# Design review: a nanobody against 4-oxalocrotonate tautomerase

The target, a bacterial 4-oxalocrotonate tautomerase: MATVIVLANTSLNEAHKKRFVEEIGTAVTESLQLPPQLKSITLQEFPRSNSTPKDYEEITFFVYTAPGKPVEAKRALVRNIQLTAERVLAGVNVKTIVIIKEHGDENVGVGGQLRLDQVQA

The starting nanobody: QVQLVESGGGVVQPGRSLRLSCAASGFIFDDDIDGWYRQAPGKQRELVAYIPLDTGTTRYADSVKGRFTISRDNSKNTMYLQMNSLKPEDTAVYYCARIPVPVSDYIYWGQGTQVTVSS

A model of the two together, with the target as the first chain:
Amino acid sequence: MATVIVLANTSLNEAHKKRFVEEIGTAVTESLQLPPQLKSITLQEFPRSNSTPKDYEEITFFVYTAPGKPVEAKRALVRNIQLTAERVLAGVNVKTIVIIKEHGDENVGVGGQLRLDQVQA
Amino acid sequence: QVQLVESGGGVVQPGRSLRLSCAASGFIFDDDIDGWYRQAPGKQRELVAYIPLDTGTTRYADSVKGRFTISRDNSKNTMYLQMNSLKPEDTAVYYCARIPVPVSDYIYWGQGTQVTVSS
Repeated sequence: MATVIVLANTSLNEAHKKRFVEEIGTAVTESLQLPPQLKSITLQEFPRSNSTPKDYEEITFFVYTAPGKPVEAKRALVRNIQLTAERVLAGVNVKTIVIIKEHGDENVGVGGQLRLDQVQA
Repeated sequence: QVQLVESGGGVVQPGRSLRLSCAASGFIFDDDIDGWYRQAPGKQRELVAYIPLDTGTTRYADSVKGRFTISRDNSKNTMYLQMNSLKPEDTAVYYCARIPVPVSDYIYWGQGTQVTVSS
């Protein structure tokens, strides 16, 4: 899975949140050249009192992905996340922060087993 | 361990057809996704077509819809890409790939096969 945790202090209605999550998922999988089945996007909204005040809307994206993605795909990823946020949040001065964390098979567990233990050497 | 070997590339004229093959060995999971990627000179490698092993529901990039067909022969553990009505913009190195699902977005790559479409 290309797993993304999104932290935002936006307050979107349900339809707008659904669109945001879907379009971020498309941006992530297309930028990393992955089938869309591998997207996993979770949006957490929180009050402004829970974040450092800024003159713009800051949205943080933690992108967890397997190793081996080329830097050019990562350039596309960060650019396309920004463009998508600008499009969906039209009229909002938004700046996206994208933190990419690569993880090997020894650092991923599914159903109580490490990925390392499920893959033959 | 996991090995993917492409064949069937070559030089053809616009409007002609080619069929690529990808022989696979050493695979562990039945619900993985098989796919074809391509990389044109100076461009990023892009996903062209894929087929989940469990459902067989094929998907294509817009640039190849209606012209390319992905398929698989389970008895030979071999995937195919039928490329019809080839255009010069289809010129690229074509790679077969296996993506283990649901566990990881790690991609196992073949070595690549050159497809050149020119007049």

In the starting complex, the binder's CDR1, CDR2 and framework meet the target stretch from Q33 to Q37. CDR3 reaches the target's N-terminal M1, the segment from T65 to K69, and a surface formed by V110 and R115. Numbering is sequential along each chain rather than by an antibody scheme, and both chains happen to have a D105.

All structures and binding effects here are model predictions, so experiments could show something different.

## Trial 1: I28N and S104T

Binder I28 in CDR1 has no lasting contact with the target, while S104 in CDR3 rests against target R115. Together, the substitutions have a roughly neutral influence on predicted binding, and neither is kept.

N28 makes no steady contact either, and T104 still meets R115, though binder F29 loses its contact with target Q118. Threonine retains a small hydroxyl side chain, which may explain why it is tolerated.

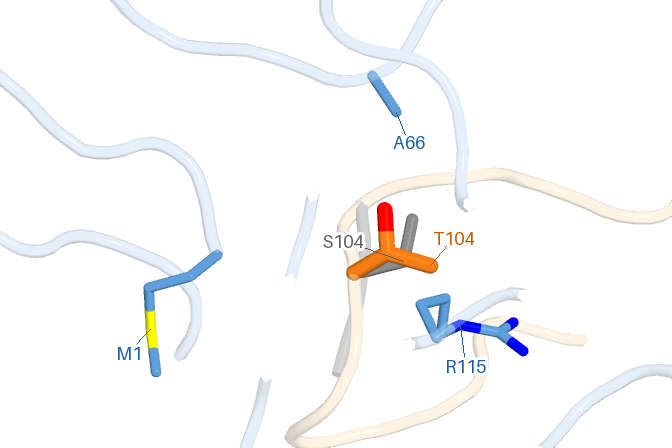
S104T is shown with the old side chain in gray, the new one in orange, and target M1, A66 and R115 in blue. Dashes in these pictures mark polar contacts in a single prediction; only those that persist from model to model count as bonds in the text.

## Trial 2: D105T

Binder D105 in CDR3 lies against target M1, L34, T65 and A66. It hydrogen-bonds to T65 and the A66 backbone, and engages target K69 through a salt bridge and a backbone hydrogen bond. The sequence containing D105T is predicted to bind more loosely, so aspartate stays.

The variant cannot be placed reliably on the target. Threonine lacks a negative charge, and probably cannot sustain the network around the carboxylate.

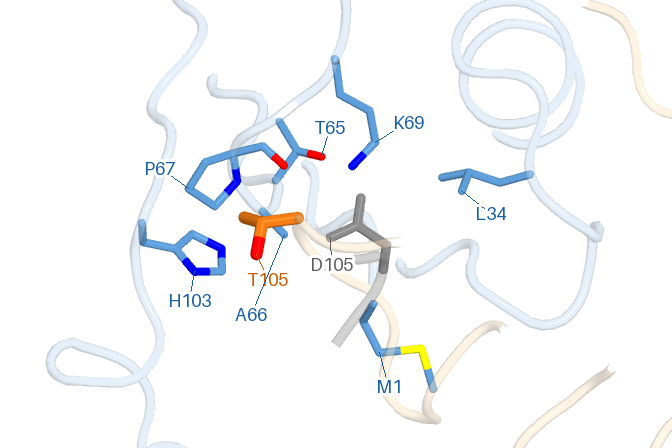
D105T is laid onto the earlier design's pose, near target T65, A66 and K69.

## Trial 3: V103A

Binder V103 in CDR3 contacts target V110 and R115. According to the model, V103A likely enhances binding, and this variant becomes the running best.

A103 keeps only the contact with V110, so added packing does not explain the gain. A smaller side chain may let the loop settle more easily.

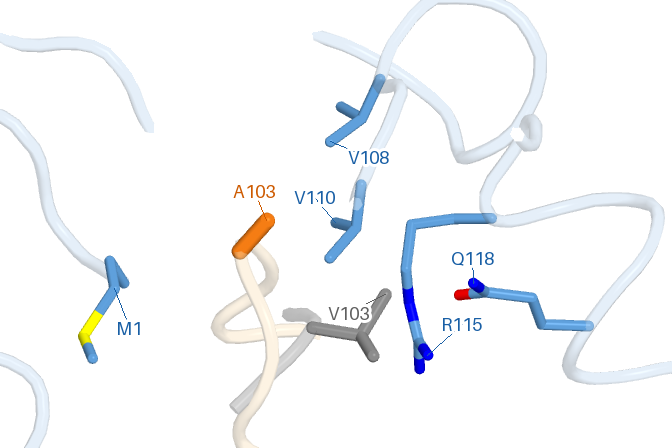
V103A appears with target M1, V108, V110 and R115.

## Trial 4: D105M

In the running best, binder D105 touches target M1, A2, L34 and T65 and keeps its polar links to T65, A66 and K69. As long as D105M is included, the binder is expected to underperform the running best by a wide margin, and the substitution is dropped.

No dependable pose emerges. Methionine offers hydrophobic surface, but that apparently cannot replace the charge and hydrogen bonding of aspartate.

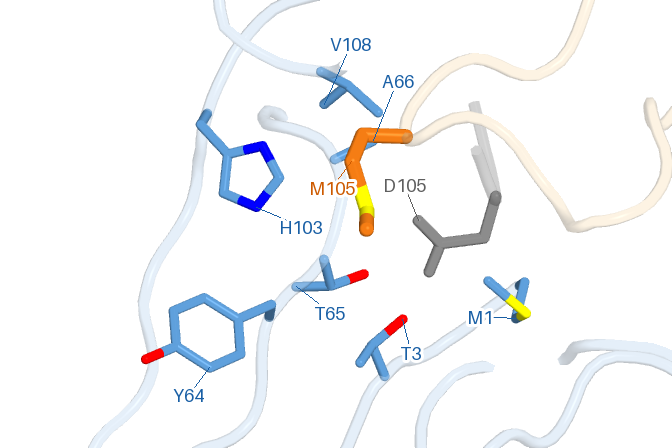
D105M is shown among target M1, Y64, T65 and A66.

## Trial 5: P102T

Binder P102 in CDR3 only grazes target V110 and R115. With P102T, the binder is predicted to hold the target about as firmly, and the running best is unchanged.

T102 rests on V110 and forms a main-chain hydrogen bond with target M1, while binder S104 gains contact with R115. These additions bring no clear computed benefit.

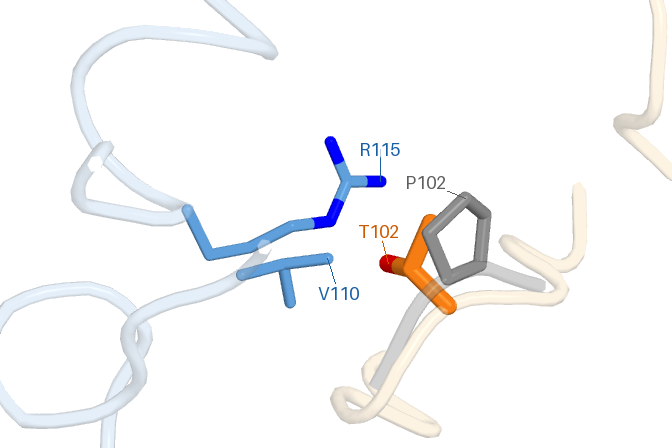
P102T is drawn beside target V110 and R115.

## Trial 6: I28T, P100Y and P102T

Binder I28 makes no steady contact, P100 in CDR3 leans on target R115, and P102 brushes target V110 and R115. The computed outcome is a binder likely tighter than the running best, and all three substitutions are carried forward.

Y100 spans target R115 and V119, T102 contacts V110, and T28 remains without a partner. The longer reach of tyrosine could help, as could freeing the loop from two prolines. P102T alone is about neutral, but the other substitutions are not isolated, so the gain belongs to the set.

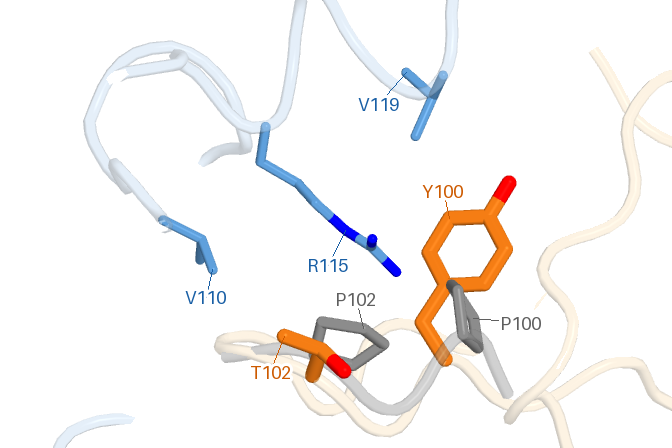
P100Y and P102T appear with target V110, R115 and V119.

## Trial 7: F29S, Y50L and D105W

Binder F29 in CDR1 touches target R115 and Q118, Y50 in CDR2 covers target P35 and P36, and binder D105 bonds to target T65, A66 and K69. In the prediction, this combination strongly disfavors binding, and it is discarded.

The variant's placement is uncertain. It removes two aromatic contacts and the charged anchor at once, and any of these losses could contribute.

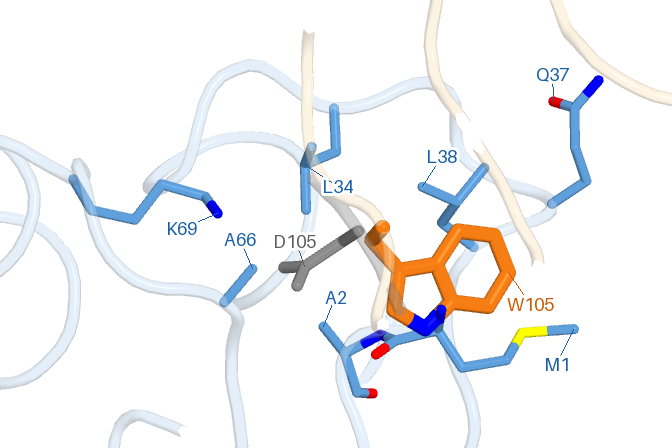
D105W is superimposed on the earlier design's pose, with target L34, A66 and K69.

## Trial 8: Y100V, T102P and A103V

Binder Y100 contacts target R115 and V119, and T102 meets target V110. Binder A103 lightly touches target M1, H103, V108 and V110. The sequence containing all three substitutions is modelled as binding more loosely, so the running best stands.

V100 only skims R115, and P102 skims V110 and R115. V103 sits against V108 and V110 and makes a main-chain hydrogen bond with M1. The loss is consistent with undoing V103A and part of the trial 6 set, though the shares cannot be separated.

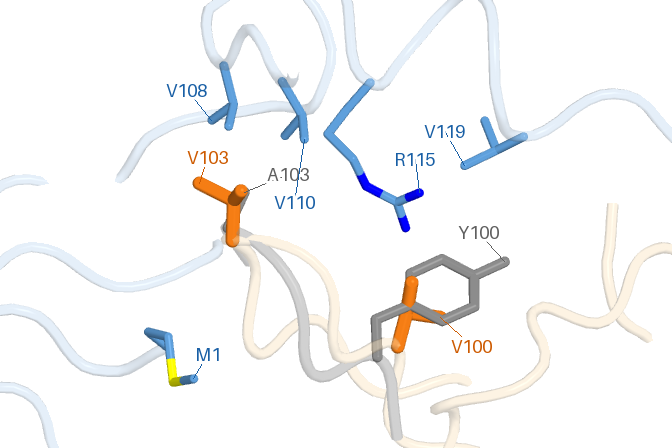
A103V and Y100V are shown with target M1, V108, V110, R115 and V119.

## Trial 9: Y50F

Binder Y50 lies over target P35 and P36. Going by the model, Y50F likely diminishes binding, and tyrosine is retained.

F50 covers the same prolines, but binder framework residue L47 loses its contact with P35. The hydroxyl, which hydrogen-bonds to target Q37 in the starting complex, may help position this face. That bond is not seen in the running best, so the explanation is tentative.

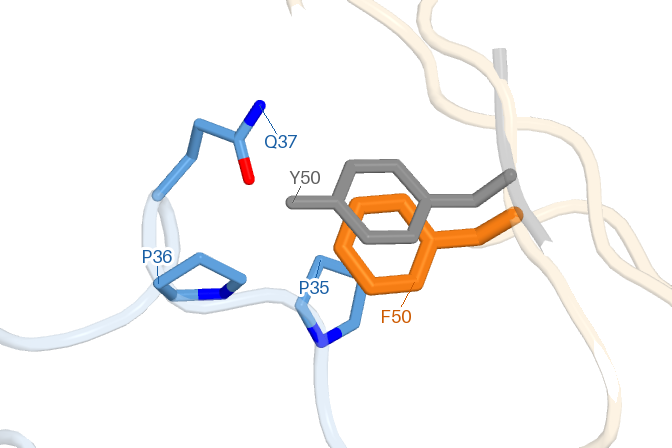
Y50F is drawn next to target P35, P36 and Q37.

## Trial 10: Y108K

Binder Y108, at the end of CDR3, makes only glancing contact with target D105. As long as it carries Y108K, the binder is expected to fall far short of the running best, so Y108 stays.

K108 finds no steady partner despite the nearby acid, while binder I99 gains contact with target L38. The contacts do not account for so large a loss. The aromatic ring may support the shape of CDR3.

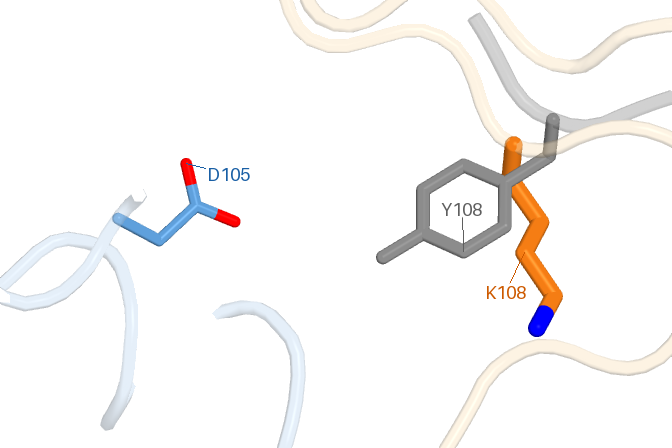
Y108K is shown with target D105.

## Trial 11: I33K

Binder I33 in CDR1 sits against target P35 and Q37. With I33K, the binder is predicted to hold the target far less firmly, and the substitution is rejected.

The model finds no convincing pose. A long, charged side chain probably suits the nonpolar ring of P35 poorly.

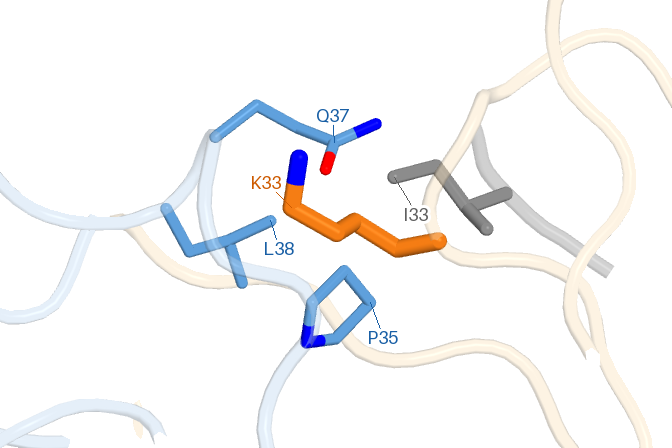
I33K is overlaid on the earlier design's pose, beside target P35, Q37 and L38.

## Trial 12: T102I and Y106R

In CDR3, binder T102 touches target V110, and Y106 rests on target A66 and P67. The predicted result is a binder likely much tighter than the running best, and both substitutions are adopted.

I102 keeps the V110 contact, and its backbone hydrogen-bonds to target R115. R106 still meets A66 and adds a salt bridge to target D105. A hydrophobic partner for valine and a positive partner for aspartate are both plausible contributors, but neither is tested alone.

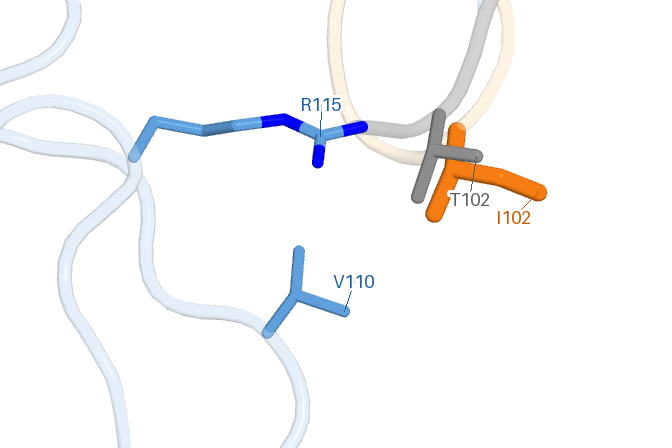
T102I appears with target V110 and R115.

## Trial 13: I102P and R106Y

Binder I102 engages target V110 and R115, while R106 contacts target A66 and pairs with target D105. These substitutions are computed to strongly disfavor binding, and neither is kept.

P102 and Y106 still touch V110 and A66 respectively, but the backbone hydrogen bond and salt bridge disappear. Binder I107 also loses contact with target L34. This suggests the polar links matter, again without separating the two positions.

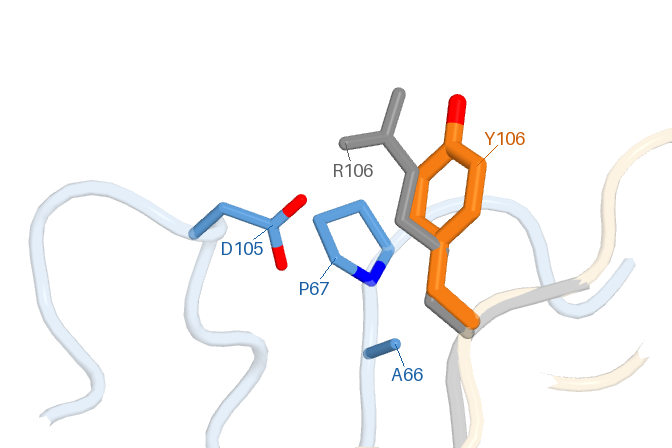
R106Y is shown near target A66, P67 and D105.

## Trial 14: D105W

Binder D105 touches target A2, L34 and T65 and maintains its bonds to T65, A66 and K69. The sequence containing D105W is predicted to bind far more loosely, and it is set aside.

W105 contacts target A2, V28, L32 and L34 and keeps the backbone bond to K69, but loses the salt bridge and side-chain hydrogen bonds. Binder F27, I33 and Y100 gain links to target Q120, L38 and R115, respectively. Meanwhile, binder I33, L47 and Y50 lose links to target P35, Q33 and P36. The bulky ring appears to shift the interface without compensating for the carboxylate.

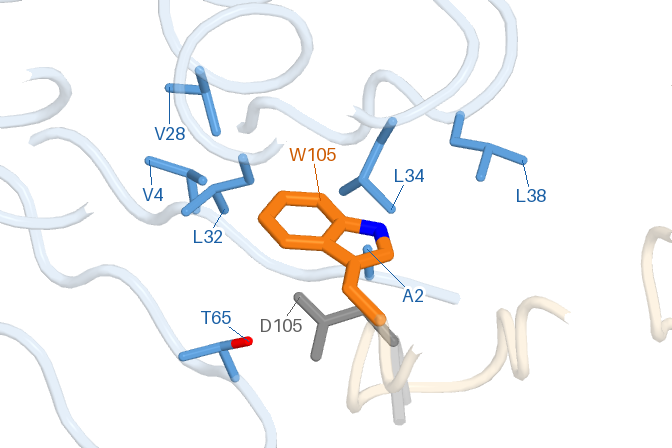
D105W is drawn among target A2, V28, L32, L34 and T65.

## Trial 15: F29Q

Binder F29 lies against target R115, Q118 and V119. The model indicates that F29Q likely has little effect on binding, and phenylalanine remains.

Q29 only brushes R115 and Q118, and binder Y100 loses V119. New hydrogen bonds may compensate: binder Q1 and G26 reach the backbone of target Q120, and T28 reaches that of Q118.

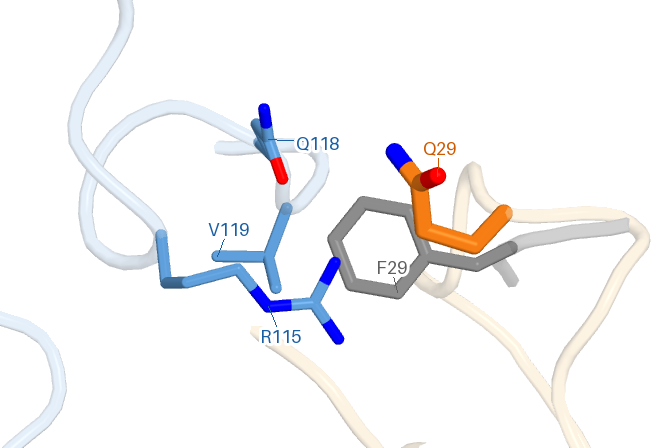
F29Q appears beside target R115, Q118 and V119.

## Trial 16: Y100A

Binder Y100 rests on target V119. With Y100A included, the binder is expected to track the running best closely, and the substitution is not adopted.

A100 grazes target M1, L38 and R115. Binder S104 gains contact with R115, and Y108 loses a hydrogen bond to target D105. The ring at position 100 seems dispensable in this background, which cautions against crediting it for trial 6.

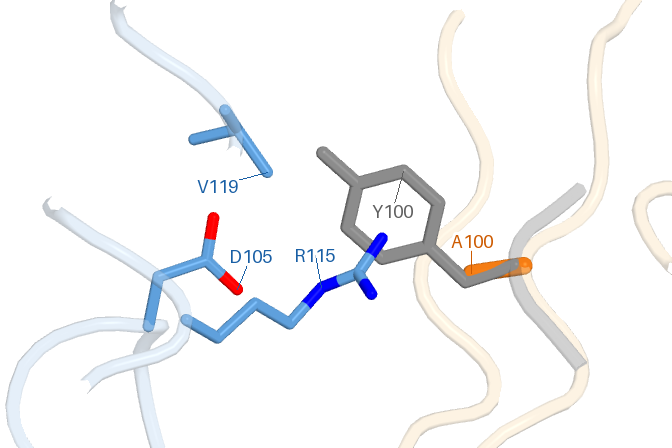
Y100A is shown with target D105, R115 and V119.

## The design with I28T, P100Y, P102I, V103A and Y106R

The overall best comes from trial 12 and is predicted to bind far better than the start, with a confidently modelled interface.

Its sequence: QVQLVESGGGVVQPGRSLRLSCAASGFTFDDDIDGWYRQAPGKQRELVAYIPLDTGTTRYADSVKGRFTISRDNSKNTMYLQMNSLKPEDTAVYYCARIYVIASDRIYWGQGTQVTVSS

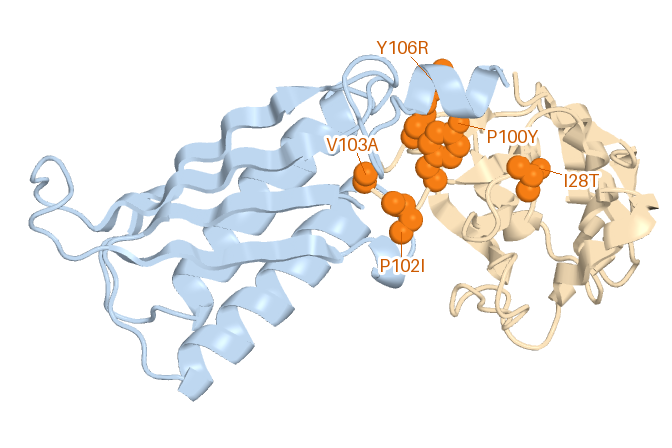
The final complex shows the target in pale blue and the binder in pale orange, with side chains that differ from the start as orange spheres.

## What this target wants from a binder

The predictions most consistently favor aspartate at binder position 105, facing target T65, A66 and K69. Around it, they favor a small alanine at 103 and tyrosine at 108. They also favor hydrophobic I102 and positively charged R106 as a pair, meeting target V110 and D105 respectively.

Along target P35 to Q37, the predictions prefer nonpolar binder I33 and Y50 with its hydroxyl intact. Binder positions 28, 29, 100 and 104 look more tolerant, on the few substitutions tried.

The modelled results argue against neutral or bulky replacements for binder D105, lysine at 33 or 108, phenylalanine at 50, and restoring P102 and Y106 together. They favor preserving the CDR3 salt bridges over trading them for hydrophobic contact.